Mutating a minibinder against a Microbacteriaceae protein

The target was a pyridoxamine 5'-phosphate oxidase N-terminal domain-containing protein from Microbacteriaceae. The site was a patch of loops and helices with many positively charged side chains, faced by an 86-residue minibinder.

Target sequence: MSASPPAPSPEPPAPFDFDPANPVHARALARLGTEEVAWLGTIDRHGFPHAVPVWFLWEGDTIQVLVQPGSVKTRNVRRDPKVLVHFETDAEGEDVTVFQGLAELSEESAAEWIERLREPYLAKYRAGLERLGWSLDRMTGDYSTVLRVRPTKLIGW

Starting binder: GRRELRMAAEELLRLNSAEELRRFVVRFQDEYEDDPDVVDELMDALYGEDDDNDNGEANVDLDDPAERRRRLDRAARFLRRLARRR

Computed backbone of the complex, before any changes:
């Protein structure tokens, strides 16, 4: 074992470690792959919660969202990376999947992002884009910034 | 300063693409991170005051050249007014 790396600056919480043998974790992973819409909660500059529905892809170990570069959620994340991402429950308040996480804005533009994620994005959202009458170019031109959320905690049942 | 704000207004009026706008917006937010009221007013002029439309984002169609021009003009006027106050 060689020399340890230098101690990092104060650390964010560790990424959430999914255990596929845990049924709640397995369900959460399945929903990350299949849910079309998530609620994204951010903290505004007065410390008040802000939440909006978003489209997203689960790619590697992050939830990735196309956003406008100057939207409220984008400004909130630049100031405070703590976020909440959750799906709908069933009618009884069961089937709960809530992630706490840390968000960042990618240096990768949406145009660069879509070059590598075009097929999974269209597999999920082609029908949505058609209903809006939007091309993919319009989507990535308007929503030209990529917001990435790394889950750090799962609250589910 | 006054000169920096006037230069930013002129740059904003020359923008020709969504990528140029993205880069301007990112840079402006970085440069004025200590003055969130200025950032919020400029971003409201460009993108609107809240995120609560369909898709969670778009209450402004910046793909439409006429809408983009109107938004860029409004944002530039804000920057010029701000420069005069400095």
């Amino acid at each position: 074992m060689s020399a340890s790396p230098p101690a990092p600056s104060p650390e964010p919480p560790a990424p959430f470690d999914f255990d596929p043998a845990n049924p709640v974790h397995a369900r959460a992973l399945a929903r990350l792959g299949t849910e079309e819409v998530a609620w994204l909660g951010t903290i505004d500059r007065h410390g008040f919660p802000h939440a909006v529905p978003v489209w997203f892809l689960w790619e590697g170990d992050t939830i990735q969202v196309l956003v406008q570069p100057g939207s409220v959620k984008t400004r909130n994340v630049r100031r405070d990376p703590k976020v909440l991402v959750h799906f709908e429950t069933d009618a009884e308040g069961e089937d709960v999947t809530v992630f706490q996480g840390l968000a960042e804005l990618s240096e990768e533009s949406a145009a660069e992002w879509i070059e590598r994620l075009r097929e999974p994005y269209l597999a999920k959202y082609r029908a949505g884009l058609e209903r809006l009458g939007w091309s993919l170019d319009r989507m990535t031109g308007d929503y030209s910034t990529v917001l990435r959320v790394r889950p750090t905690k799962l609250i589910g049942w | 300063g006054r000169r920096e704000l006037r230069m930013a207004a002129e740059e904003l009026l020359r923008l020709n693409s969504a990528e140029e706008l993205r880069r301007f917006v990112v840079r402006f937010q970085d440069e004025y991170e200590d003055d969130p009221d200025v950032v919020d007013e400029l971003m409201d002029a460009l993108y609107g005051e809240d995120d609560d439309n369909d898709n969670g984002e778009a209450n402004v169609d910046l793909d439409d050249p006429a809408e983009r021009r109107r938004r860029l003009d409004r944002a530039a006027r804000f920057l010029r007014r701000l420069a005069r106050r400095r």

Initially, the binder's second helix lay against the target's Pro69 and Arg78, its third helix offered aspartates to Arg45 and Arg75, and a long loop reached Lys73 and Tyr143. All structures and outcomes here are a model's predictions, plausible but untested by experiment. Each trial mutated the best binder so far, called the parent sequence.

The first trial combined R22W and E57D. The binder's Arg22, in the second helix, rested against the target's Pro69 and Ser144, while Glu57, in the loop, formed a salt bridge with Lys73. The pair was predicted to be neutral, and the parent stayed. The tryptophan kept both neighbours, reached Ser109 and hydrogen-bonded to Thr145 and the Ser144 backbone, but the shorter aspartate lost Lys73. Gain and loss may have cancelled.

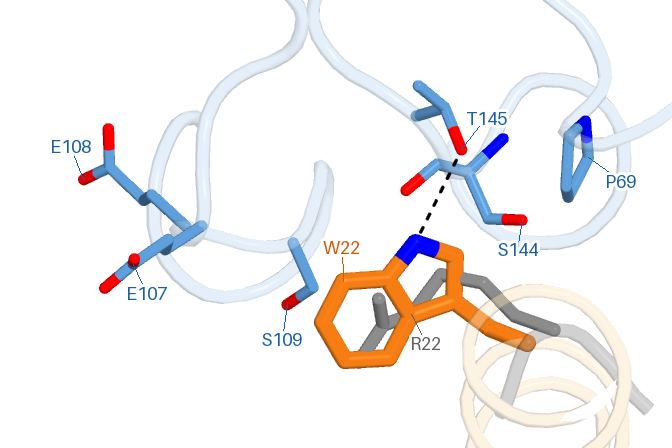
R22W near Pro69, Ser109, Ser144 and Thr145, with the old side chain in gray, the new one in orange and target residues in blue. Each close-up shows one of several predicted models, with close polar atoms joined by dashes; only those that persist from model to model count as bonds in the text.

Next came N55D, at a loop asparagine that grazed the target's Pro53, Trp55 and Leu132. It was predicted to be severely damaging and was dropped. The model could no longer place the binder with confidence. Since the two side chains are nearly the same shape, the likely problem was a negative charge beside nonpolar residues.

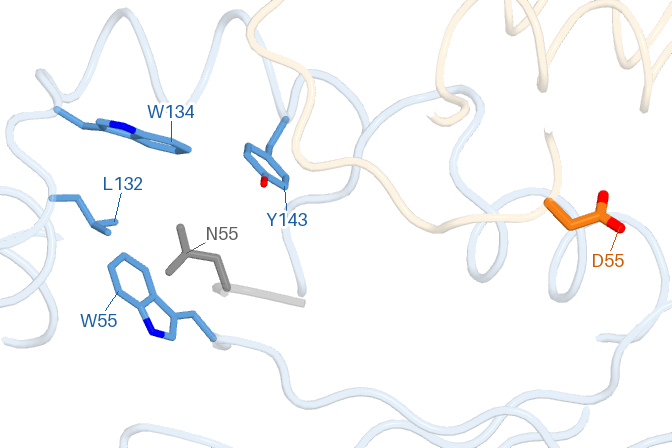
N55D overlaid on the parent's pose, with target Trp55, Leu132, Trp134 and Tyr143.

N55S changed the same asparagine, together with E49P at a loop glutamate that brushed the target's Val72. This variant scored far below the parent sequence and had no reliable binding pose. Serine may have offered the nonpolar patch too little, or proline may have bent the loop unfavorably.

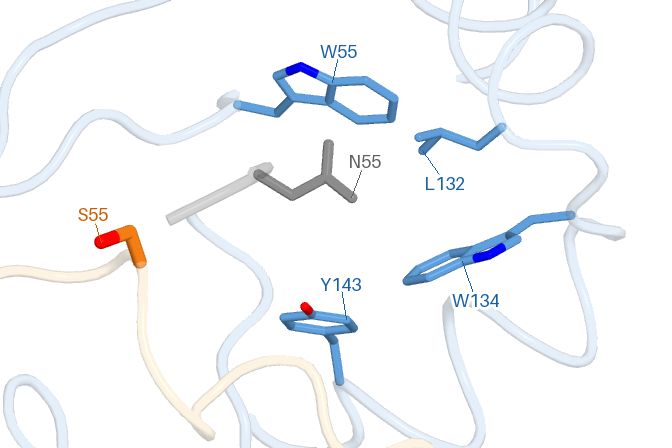
N55S overlaid on the parent's pose, with target Trp55, Leu132, Trp134 and Tyr143.

D37E lengthened an acid in the third helix that was paired with the target's Arg45. The mutation was predicted to be tolerated, though it was not adopted. The glutamate only skimmed Arg45, suggesting that this bridge was dispensable, perhaps because the binder's Asp40 also engaged that arginine.

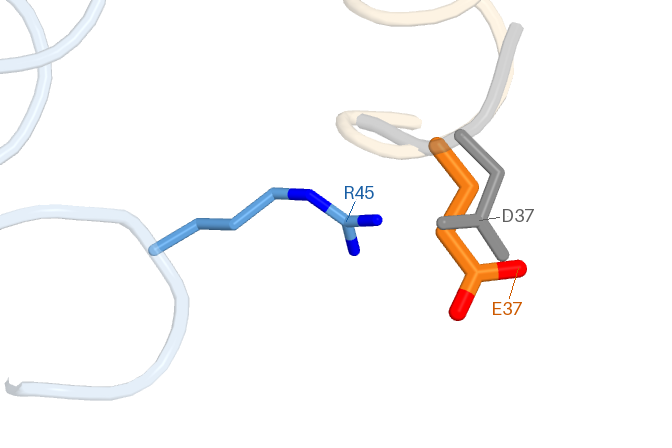
D37E beside the target's Arg45.

M43G removed a side chain in the third helix that lay against the target's Gly70 and Arg75. It scored above the parent sequence and took its place. Glycine made only faint contact with those residues, while the binder's Gln29 gained a backbone hydrogen bond to Arg78. Glycine usually destabilizes a helix, but here losing the bulk may have let the binder settle closer.

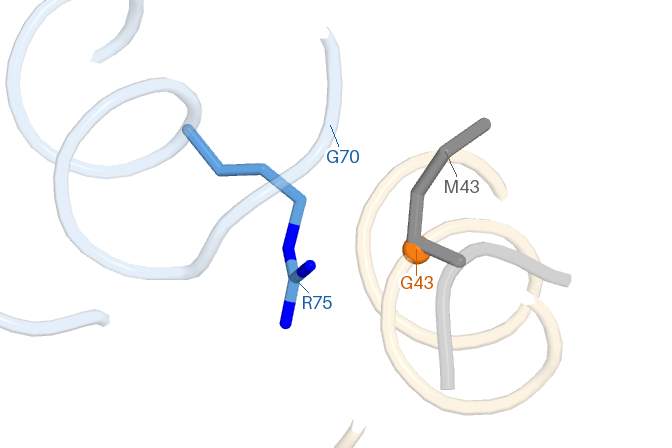
M43G with the target's Gly70 and Arg75.

The following trial joined G43T, N53H and D61E. Gly43 sat lightly against the target's Gly70 and Arg75, Asn53 grazed Tyr143, and Asp61 bridged to Arg138 while lying near the like-charged Asp142. The set was predicted to be strongly deleterious and was discarded. No convincing pose emerged. A branched threonine could have crowded the space that glycine had opened, although either loop mutation might also have been responsible.

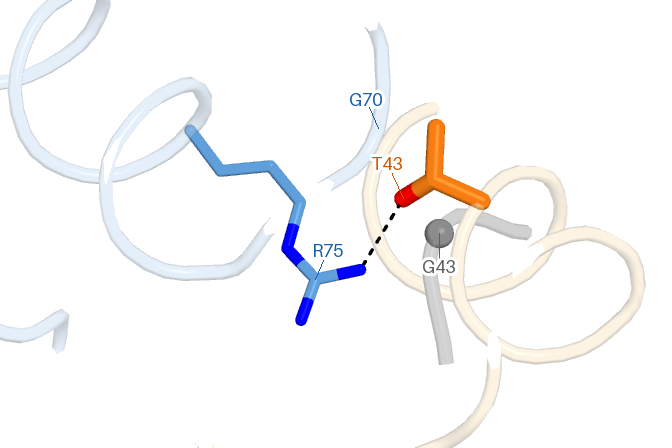
G43T with the target's Gly70 and Arg75.

D30Q, G43A and Y47E were then tried together. Asp30 had a salt bridge to the target's Arg78, Gly43 faced Gly70 and Arg75, and Tyr47, in the third helix, covered Gln68, Pro69 and Gly70. The result scored far below the parent, again without a dependable pose. Removing a charge partner and an aromatic ring while adding a methyl group at position 43 left several possible causes.

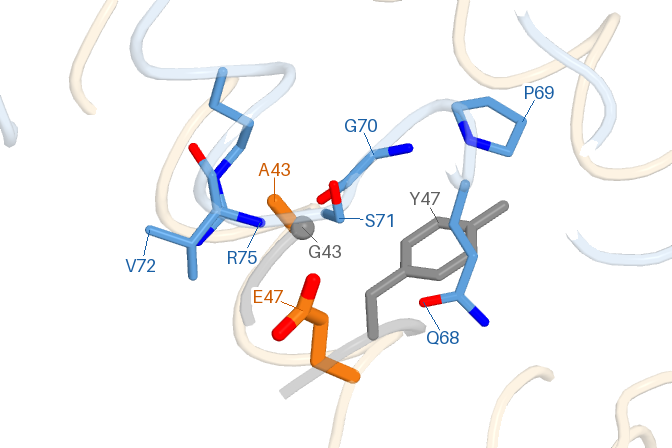
Y47E and G43A overlaid on the parent's pose, with the target's Gln68 to Val72 and Arg75.

E57K reversed the charge of a loop residue that, in this parent, only brushed the target's Leu132 and Tyr143. The prediction was neutral, so Glu57 remained. The lysine found no lasting partner, which suggested that this position contributed little to the interface.

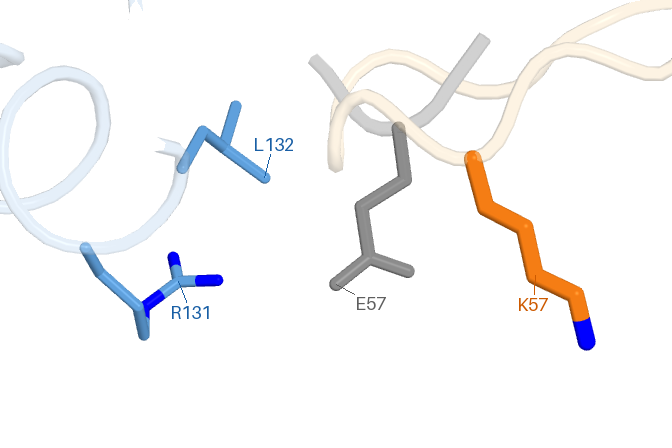
E57K near the target's Arg131 and Leu132.

L42V was paired with N55F. Leu42, in the third helix, had no regular target contact, and Asn55 lightly touched the target's Trp55 and Leu132. The pair was predicted to be beneficial and became the parent sequence. Val42 stayed off the interface, while the phenylalanine packed against Pro53 and Trp55. The binder's Arg22 traded Ser144 for a salt bridge with Asp142 and a hydrogen bond to the Gly141 backbone, and Tyr47 lost Pro69. An aromatic ring on a nonpolar patch was a plausible explanation, though neither mutation was tested alone.

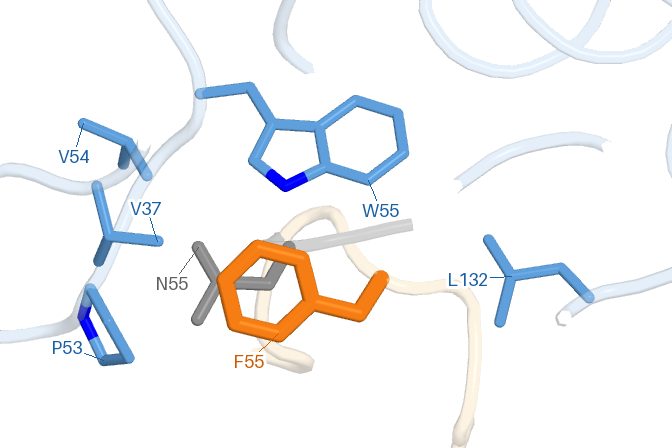
N55F with the target's Val37, Pro53, Val54, Trp55 and Leu132.

R22Q and D50N each removed a charge. Arg22 now contacted the target's Pro69, Gly141 and Asp142, and the loop residue Asp50 just reached Val72. The variant scored below the parent and was set aside. Glutamine retained Pro69 and Gly141 and hydrogen-bonded to Ser144, but the Asp142 salt bridge was gone, and Asn50 made no stable contact. Either lost charge could have mattered.

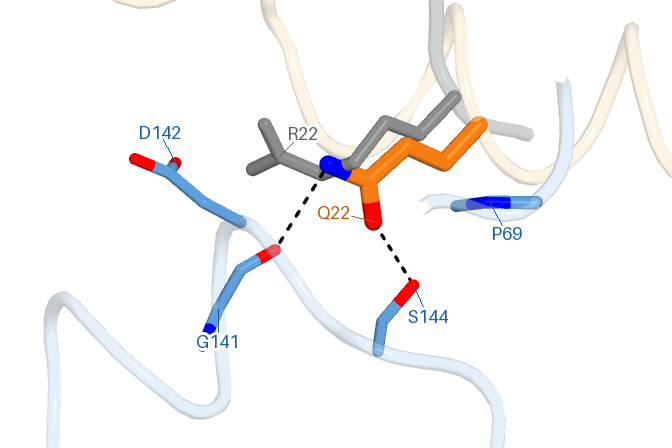
R22Q with the target's Pro69, Gly141, Asp142 and Ser144.

N16D and L82V altered a loop and the fourth helix, at positions with no persistent target contact. They were predicted to be tolerated but were not carried forward. The new residues also stayed clear of the target, consistent with the unchanged outcome.

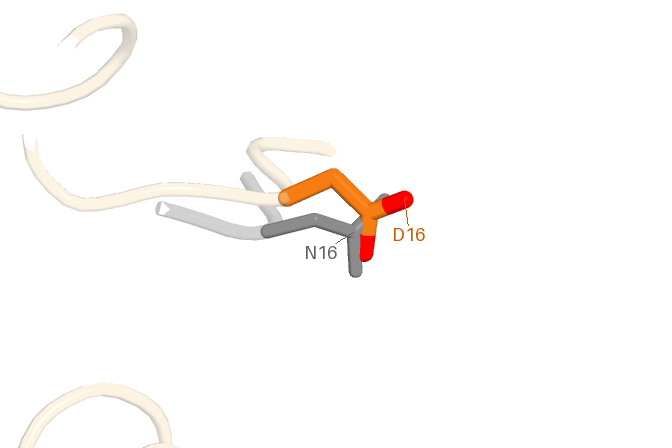
N16D, with no target residue close enough to be drawn.

V39F enlarged a residue of the third helix that skimmed the target's Arg75. It was predicted to be deleterious, and the valine stayed. The ring did pack against Arg75 and Arg78. The binder also gained salt bridges from Glu33 to Arg78 and Glu41 to Arg45, plus a backbone hydrogen bond from Gly43 to Arg75, while its Asp54 came away from Tyr143. Bulk here may have shifted the binder at the loop's expense; in any case, added contacts did not ensure a better prediction.

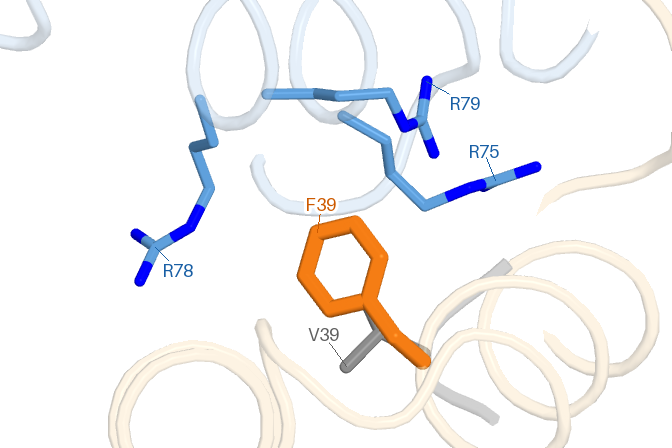
V39F with the target's Arg75, Arg78 and Arg79.

P36V came with F55E. Pro36, in the third helix, grazed the target's Arg79, and Phe55 lay on Pro53 and Trp55. This combination scored far below the parent sequence and was rejected. Val36 brushed Arg45 and Arg79, Glu55 exchanged the ring's packing for a salt bridge to Arg131, and the binder's Arg22 stopped packing against Asp142. As with N55D, an acid probably suited this nonpolar spot poorly, though losing the proline may have added to the cost.

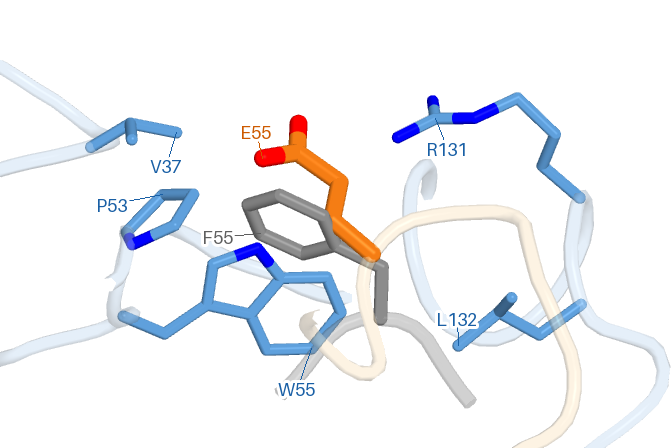
F55E with the target's Val37, Pro53, Trp55, Arg131 and Leu132.

A58P and R81E changed the long loop and the fourth helix, where neither old residue had a steady hold on the target in this parent. They were predicted to be advantageous, and both were kept. Pro58 packed against the target's Trp134, Glu81 remained out of contact, and the binder's Glu41 gained a bridge to Arg45. Proline may have stiffened the loop as well as meeting an aromatic ring, but its share of the gain was not isolated.

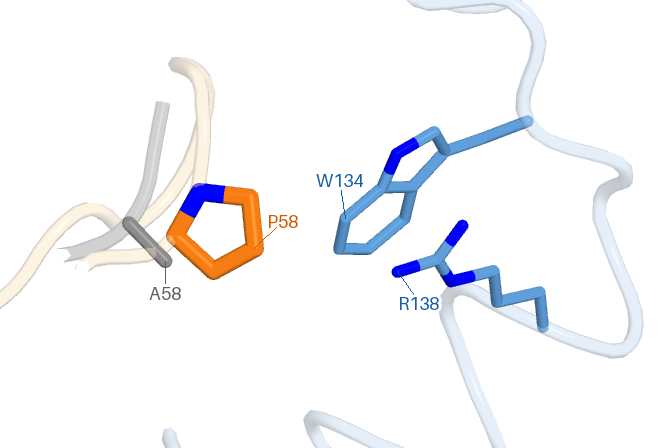
A58P near the target's Trp134 and Arg138.

D30E and Y47L replaced the aspartate paired with the target's Arg78 and the tyrosine resting on Gln68 and Gly70. The predicted effect was highly damaging, so the parent stood. Glu30 hardly reached Arg78, and Leu47 kept only Gly70. Backbone hydrogen bonds also moved, the binder's Arg22 switching from Gly141 to Asp142 and Gln29 from Pro69 to Gly70. Asp40 gained packing on Arg75, while Pro58 left Trp134. The exact reach of the aspartate, the breadth of the tyrosine, or both may have kept the helices aligned.

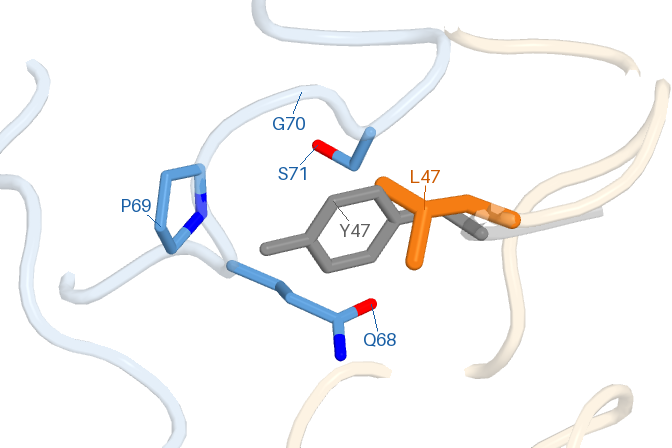
Y47L with the target's Gln68, Pro69, Gly70 and Ser71.

Y32F, L62F and L82V fell in the second helix, the long loop and the fourth helix, all without sustained target contact. Together they scored below the parent and were abandoned. The replacements did not engage the target either, yet the binder's Arg22 lost its bonds to Gly141 and Asp142 and returned to Ser144. Glu41 lost Arg45, and Tyr47 regained Pro69. Altered packing within the binder may have spread to the interface.

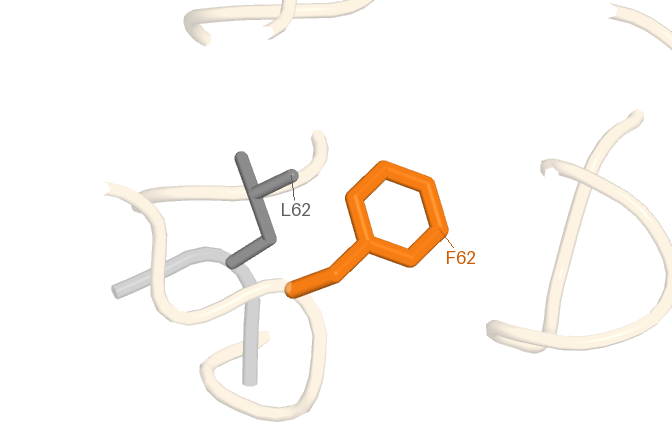
L62F, with no target residue near enough to show.

R23E, N59D and R70E, in the second helix, long loop and fourth helix, likewise replaced residues with no consistent target contact. The trio was predicted to be beneficial and became the parent sequence. None of the new acids bound the target directly. The binder's Asp54 gained a hydrogen bond to Tyr143, while the Glu41 bridge to Arg45 and the Pro58 contact with Trp134 disappeared. These contacts did not clearly explain the gain, although a more negative binder might have suited the positive site.

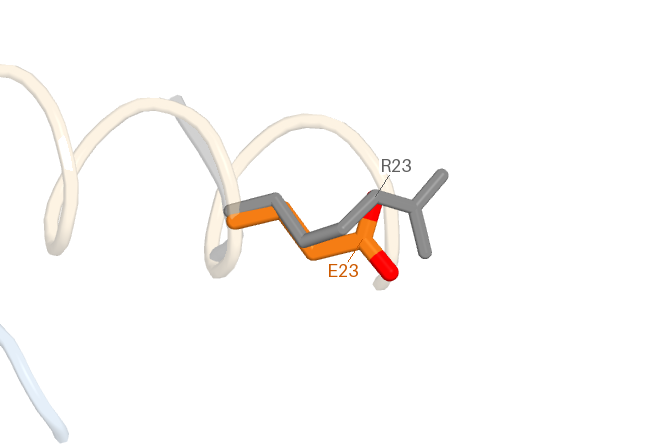
R23E, with no target residue within drawing range.

That variant was the best overall. It carried R23E, L42V, M43G, N55F, A58P, N59D, R70E and R81E, scored far above the starting binder and had a confidently predicted interface.

Final binder: GRRELRMAAEELLRLNSAEELREFVVRFQDEYEDDPDVVDEVGDALYGEDDDNDFGEPDVDLDDPAERRERLDRAARFLRELARRR

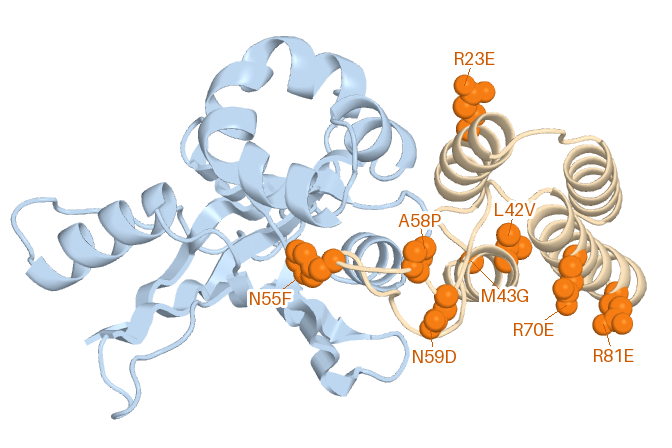
The whole final complex, with the target in pale blue, the binder in pale orange and side chains that differ from the start as orange spheres.

For this target, the predictions favored acids facing the positive residues: the binder's Asp30 against Arg78, Asp37 against Arg79, Asp40 and Asp44 against Arg45 and Arg75, and Asp51 and Asp54 against Lys73. The binder's Arg22 supplied the opposite charge for Asp142. Its Val25, Val26 and Gln29 gathered around the target's Pro69, Tyr47 covered Gln68 and Gly70, and Phe55 lay on Pro53, Val54 and Trp55. Near the target's Arg75, the model preferred little bulk, with glycine at binder position 43 and valine at 39. It disfavored an acid at 55 and a large ring at 39, as well as variants that replaced Asp30 and Tyr47 together. Extra negative charge away from the interface accompanied two predicted gains, though always in combined mutations.